The target is the phage tail terminator protein from Ruminococcus.

Target sequence: MMTNESVMAWLQTLPVRADNYYCGILDRKKEKSFGVYQLSRRKNETAIGGRDPTRTRTHGVSLLVHWNHSTRQTQNAAIALYEAIAAAGTAQVGSCRAVYFQMQQNEPIDVGTDDNGICEYVIEFVIYYEEETAWEQ

Starting binder sequence: SNPANQVLDMYRFTDGGIQYMFLVNDEGNYLTLRKDLRTGAPARELTFDEFLAARARVIELARRDPSLRGAVEAAEIIERLQ

A model of the two together, with the target as the first chain:
Amino acid sequence: MMTNESVMAWLQTLPVRADNYYCGILDRKKEKSFGVYQLSRRKNETAIGGRDPTRTRTHGVSLLVHWNHSTRQTQNAAIALYEAIAAAGTAQVGSCRAVYFQMQQNEPIDVGTDDNGICEYVIEFVIYYEEETAWEQ
Amino acid sequence: SNPANQVLDMYRFTDGGIQYMFLVNDEGNYLTLRKDLRTGAPARELTFDEFLAARARVIELARRDPSLRGAVEAAEIIERLQ
């Protein structure tokens, strides 16, 4: 199954860069940070009809953009990151092959500033992916 | 938006250089995608009208290709869920 650590590593391949990347406790004093967190969902399995279906799994991401004291610069960074994720297409994320990135909102969500005056946005998306089988490796 | 951490079955077929993907599970989660294989552009979600057209095409193709029966059944389930 896909992990937040593998998503964090994949984020570092995008043209939009942060100075700090987290998939756990974020140092709130540091600017220009991306935090990767999991959206929780119930796991379900099914077999619906036919033959030759491919098993596809989902991994939900809540992505925190913890940027700087400028609302404008923070929004610009969040929009650029949102657009890069939405346009990613197929991608290798750790040992998983992402086939589609489904954005949960039409734009990044302004969640205000923290106690240090650092502006924050959230980007939520679901990754549809396939795990590689041992015989394909 | 679809729930995270779920498993879906993907049924795919190609028509006119476009790959269609019907994803569905027994909890009513679904996703319908198209990918233009000629350009390599990222996959995108079908509109409802595009889905209905793709469903009509796979029904036609399945008359001569029984391996597409699963995709036809997936499309029928997805249509009821919309």

All structures and effects on binding described here come from computation and have not been tested experimentally.

## Trial 1

For binding to the target, the binder mutations V7H and M10L were predicted to be harmful. Both lay in the first strand, which paired with target T54, T56 and T58. H7 added hydrogen bonds to target E45 and R57 but gave up valine's contact with R55, while L10 kept the backbone pairing and reached T56. Elsewhere, binder N2 and L23 lost touch with target Y128, possibly outweighing those gains. The starting design remained the parent sequence.

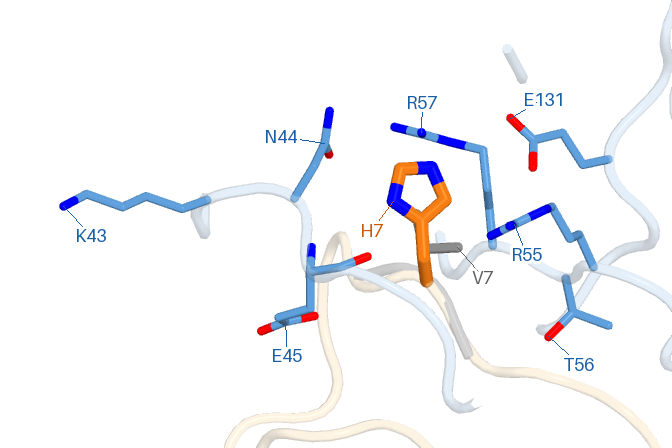
V7H near target E45, R55 and R57, with the old side chain gray, the new one orange and target residues blue. Throughout, dashed lines are the polar contacts of just the one model drawn; only those that persist from model to model count as bonds in the text.

## Trial 2

Next to the parent sequence, the variant with P3L, L8F and I77V bound better in the model. Leucine at loop position 3, which unlike proline has a backbone NH, made a backbone hydrogen bond to target T58. In the first strand, the larger F8 retained leucine's contacts with target T56 and Y128 and also covered T58. V77, in the second helix, lost a marginal contact with target I48. Either new T58 interaction could have helped, and all three mutations were carried forward.

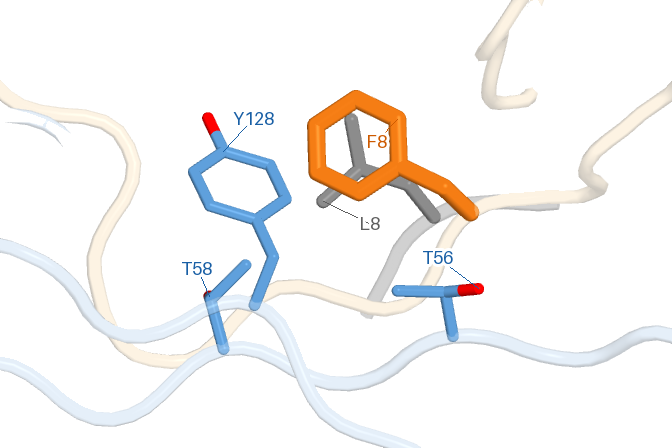
L8F beside target T56, T58 and Y128.

## Trial 3

With L23I and L31Y, the binder was expected to bind much less tightly. These leucines, in the second and third strands, had both rested against target Y128, with L23 also meeting T56 and L31 meeting Y100. The variant could not be placed reliably. Isoleucine's branching or tyrosine's bulk may have disturbed this hydrophobic patch, and neither was kept.

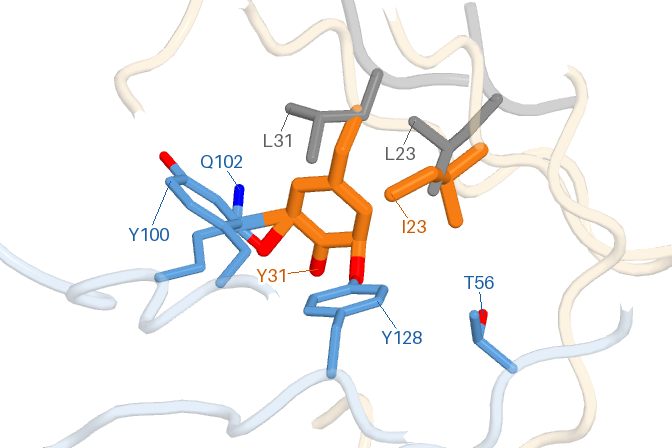
L31Y and L23I near target T56, Y100 and Y128.

## Trial 4

F8V and A43L sharply reduced predicted binding and were dropped. F8 had lain across target T58 and Y128, whereas A43, in a loop, had only grazed V99 and Y100. No dependable binding mode emerged. Valine probably covered too little of the surface beneath the ring, though crowding by L43 was also possible.

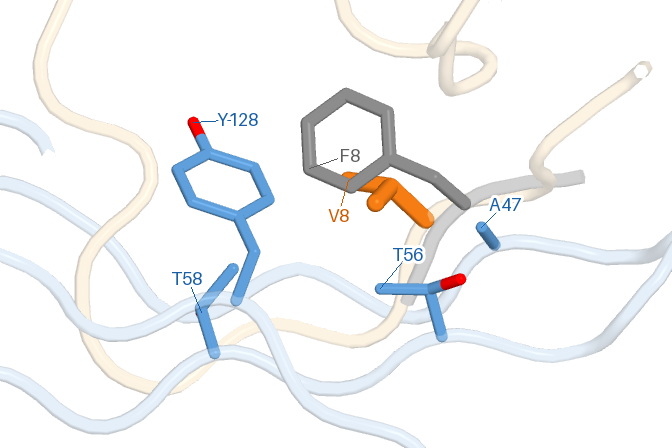
F8V near target T56, T58 and Y128.

## Trial 5

Under P42Y, A43R and E45G, the modelled interaction was strongly disfavoured. In the parent sequence, this binder loop set P42 against target A87 and G89, and E45 hydrogen-bonded to target Y100 and Q102. Glycine could not supply those side-chain bonds, and the other substitutions added bulk close to the target. The variant's position was too uncertain to separate these explanations, and it was discarded.

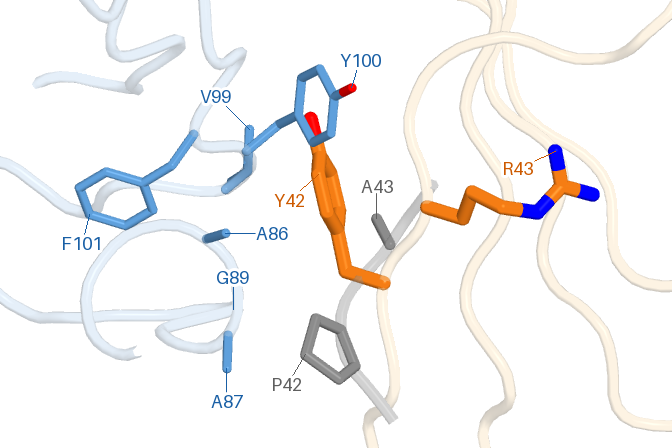
P42Y and A43R laid onto the earlier design's pose, near target A87, G89, V99 and Y100.

## Trial 6

For predicted binding, F8V, L23E and E45R together were very harmful. They shrank the binder's side chain over target T58, put a charge into the hydrophobic contact with T56 and Y128, and reversed the charge facing Y100 and Q102. Any of these might explain why no convincing complex formed. The parent sequence stood.

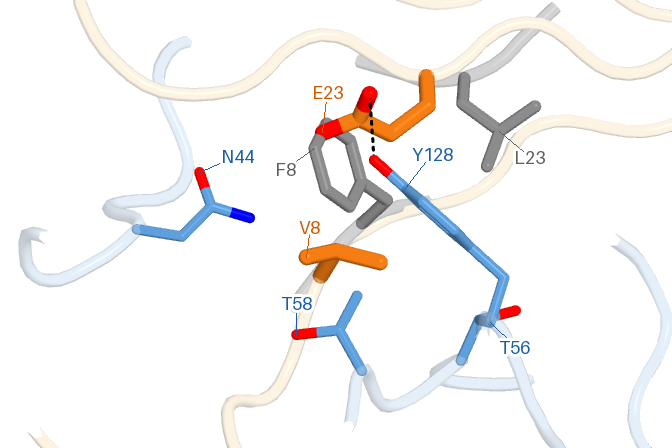
F8V and L23E near target T56, T58 and Y128.

## Trial 7

Next to the parent sequence, the V7E and V77R variant was predicted to bind better. V7 had touched target I48 and R57, whereas glutamate formed salt bridges with R55 and R57. Position 77 made no persistent contact before or after. Charge pairing was therefore the likelier cause, consistent with the earlier histidine, which offered no negative charge. Both mutations were retained.

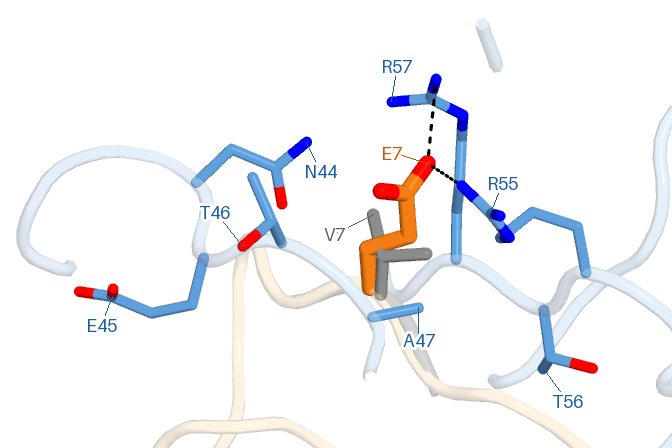
V7E beside target R55 and R57.

## Trial 8

With L46M and F48R, the binder was expected to bind more tightly. Neither position, one in a loop and the other in the first helix, engaged the target in either version. Binder N2 lost a hydrogen bond to target S40, and binder D9 a salt bridge with R55, so the contacts did not explain the gain. Both mutations joined the parent sequence.

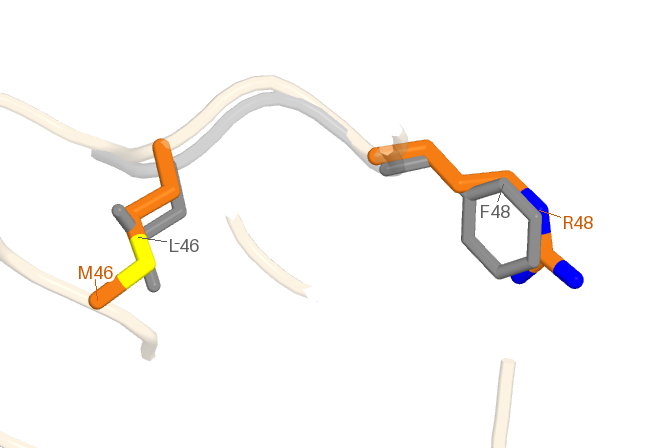
L46M and F48R, with no target residue close enough to be drawn.

## Trial 9

Q19E, L31V and E79A boosted computed binding and were carried forward. Positions 19, in the second strand, and 79, in the second helix, stayed clear of the target. V31 kept leucine's contact with target Y128 but no longer reached Y100. A smaller side chain was evidently tolerated there, although the contacts gave no clear reason for the improvement.

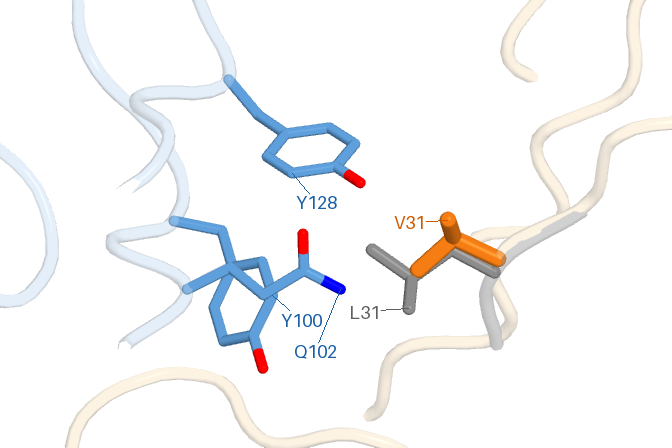
L31V near target Y100 and Y128.

## Trial 10

Under A4E, D9N and E27D, the predicted interaction was heavily disfavoured. Binder D9, in the first strand, had hydrogen-bonded to the backbone of target I48, G49 and G50. Asparagine bonded to A47 instead, suggesting that this loop preferred a carboxylate able to accept bonds from several backbone NH groups. In the binder's loops, E4 gained contact with target R41, while D27 stopped resting against target E45 but stayed near its like charge. None was kept.

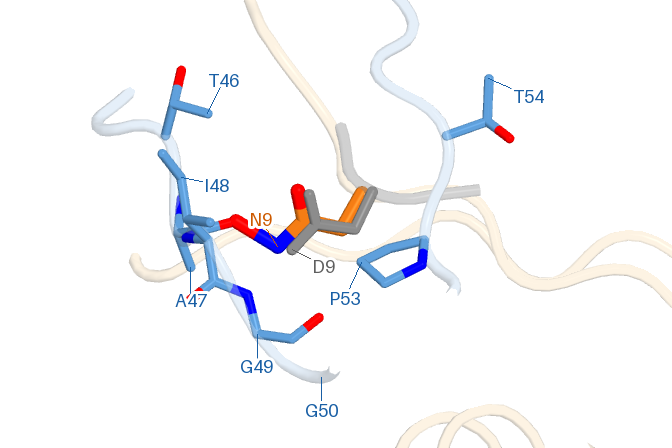
D9N beside target A47, I48, G49 and G50.

## Trial 11

For binding, R12Y, E45V and E73D were predicted to be severely harmful. Tyrosine removed the salt bridge from the binder's first strand to target E130. Valine could not reproduce glutamate's hydrogen bonds to target Y100 and Q102, and only brushed Y100. D73, in the second helix, lost a faint contact with target R51. The missing polar interactions at positions 12 and 45 plausibly mattered most, and the parent sequence stayed.

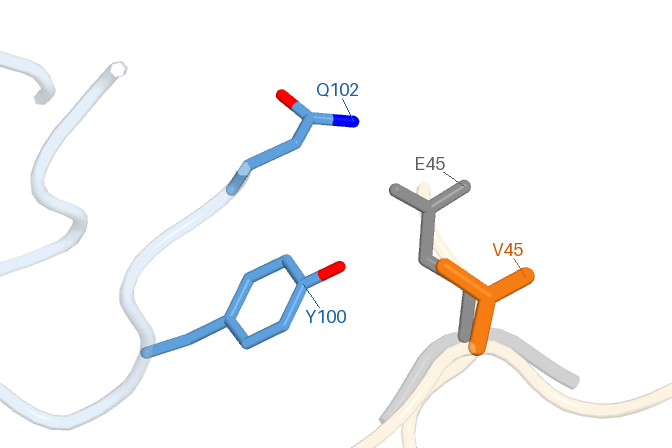
E45V near target Y100 and Q102.

## Trial 12

Next to the parent sequence, the M10F and E45F variant bound far worse in the model and was set aside. M10 had lain along target T54 and T56, where a rigid ring may have fitted less well than flexible methionine. F45 again removed the binder's hydrogen-bonding group facing Y100 and Q102. Without a trustworthy model of the complex, neither explanation could be checked.

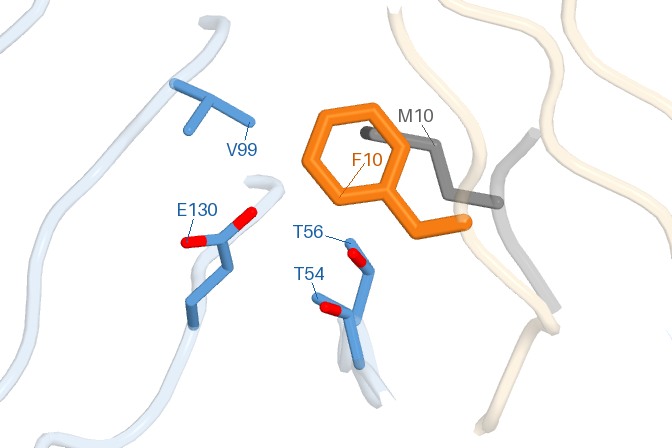
M10F near target T54 and T56.

## Trial 13

With D9E and K35Y, the binder was expected to bind less tightly. Glutamate preserved the charge at position 9 yet lost aspartate's hold on the target's I48–G50 loop. Taken with D9N, this suggested that length mattered as well as charge. Y35, in the third strand, also lost lysine's light contact with target T90. Neither was carried forward.

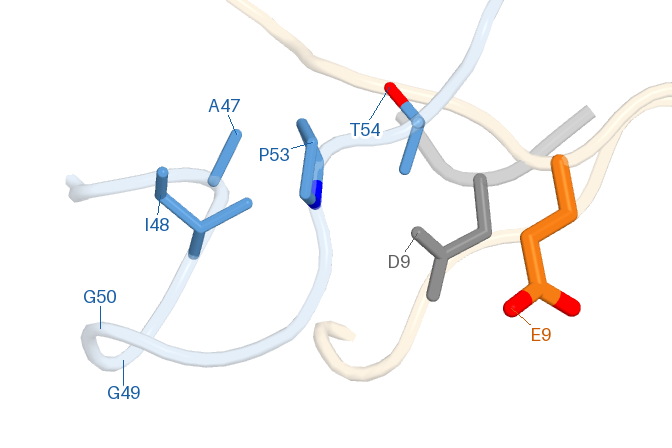
D9E near target I48, G49, G50 and P53.

## Trial 14

Y11T and N29E greatly reduced predicted binding. Y11, in the first strand, had leaned against target G50 and P53, and the shorter threonine reached neither. N29, in the third strand, had only skimmed target R41 and E45, and glutamate made no lasting contact. Loss of the aromatic surface seemed the likelier cause, and the parent sequence was unchanged.

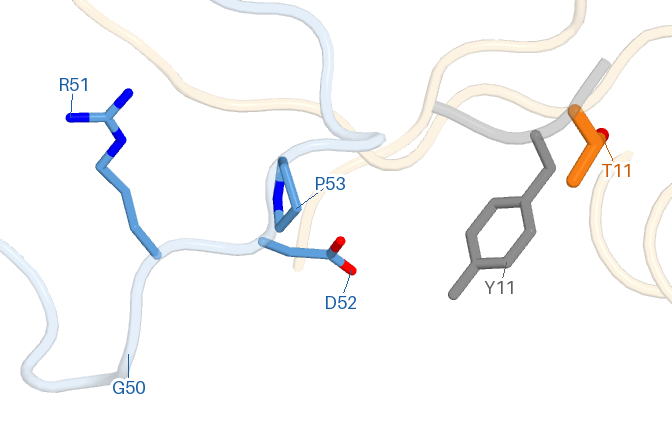
Y11T near target G50 and P53.

## Trial 15

Under L3Q and A43M, the computed interaction was strongly disfavoured. Q3 kept the backbone bond to target T58 and added a hydrogen bond to Y128, while M43 made fuller contact with Y100 than alanine had. However, binder P42 lost target G89, binder M10 lost T56, and binder R12 came near the like charge of target R97. The new contacts may have shifted the surrounding fit, and both mutations were dropped.

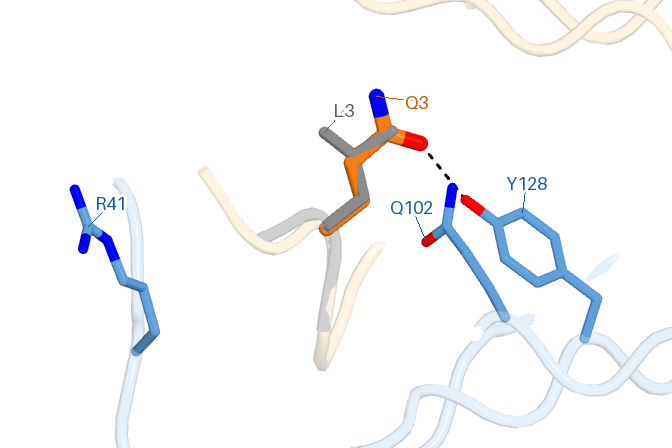
L3Q near target R41, Q102 and Y128.

## Trial 16

For binding, A4L and R69I were predicted to be highly harmful and were not kept. Binder A4 had sat lightly among target L39, R41, T58, G60 and V126, perhaps leaving little room for leucine. R69I removed a positive charge in the second helix near target R51, which might have eased repulsion, but the variant found no reliable placement.

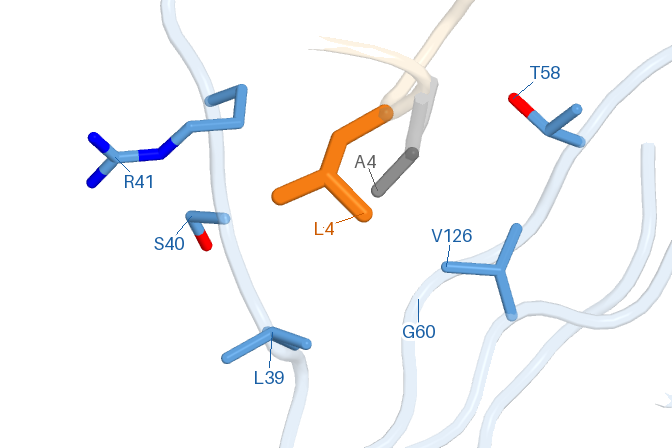
A4L near target L39, R41, T58, G60 and V126.

## The resulting design

The best design came from trial 9 and was predicted to bind far better than the start, with a confidently modelled interface. It carried P3L, V7E, L8F, Q19E, L31V, L46M, F48R, I77R and E79A.

Final binder sequence: SNLANQEFDMYRFTDGGIEYMFLVNDEGNYVTLRKDLRTGAPAREMTRDEFLAARARVIELARRDPSLRGAVEAAERIARLQ

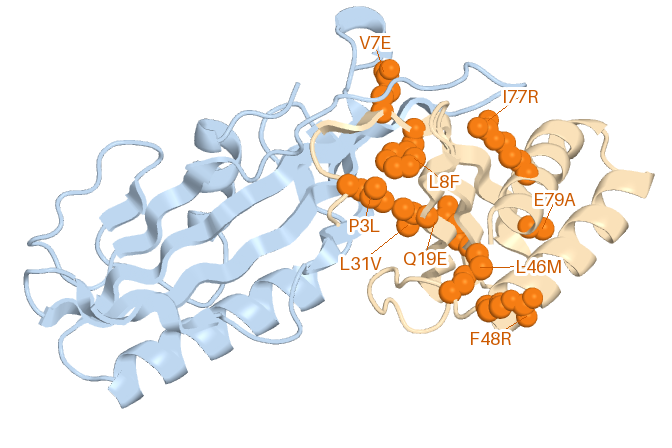
The final complex, with the target pale blue, the binder pale orange and side chains differing from the start as orange spheres.

## What the predictions favoured

Every trial combined mutations, so individual preferences remained inferences. The predictions favoured a binder strand paired with target T54, T56 and T58. Along it, they favoured glutamate at position 7 for target R55 and R57, phenylalanine at 8 over T58 and Y128, and aspartate at 9 for the I48–G50 backbone. Methionine at 10 covered T54 and T56, tyrosine at 11 met G50 and P53, and arginine at 12 paired with E130.

Beyond that strand, they favoured aliphatic side chains at binder positions 23 and 31 against target Y128, and at 33 against Y100. Proline at 42 suited target A87 and G89, and glutamate at 45 suited Y100 and Q102.

The predictions argued against enlarging binder A4 or A43, shrinking F8 or Y11, and replacing D9, M10, L23 or E45. Even conservative substitutions appeared in variants that fared poorly, and added contacts did not reliably offset the loss of existing ones.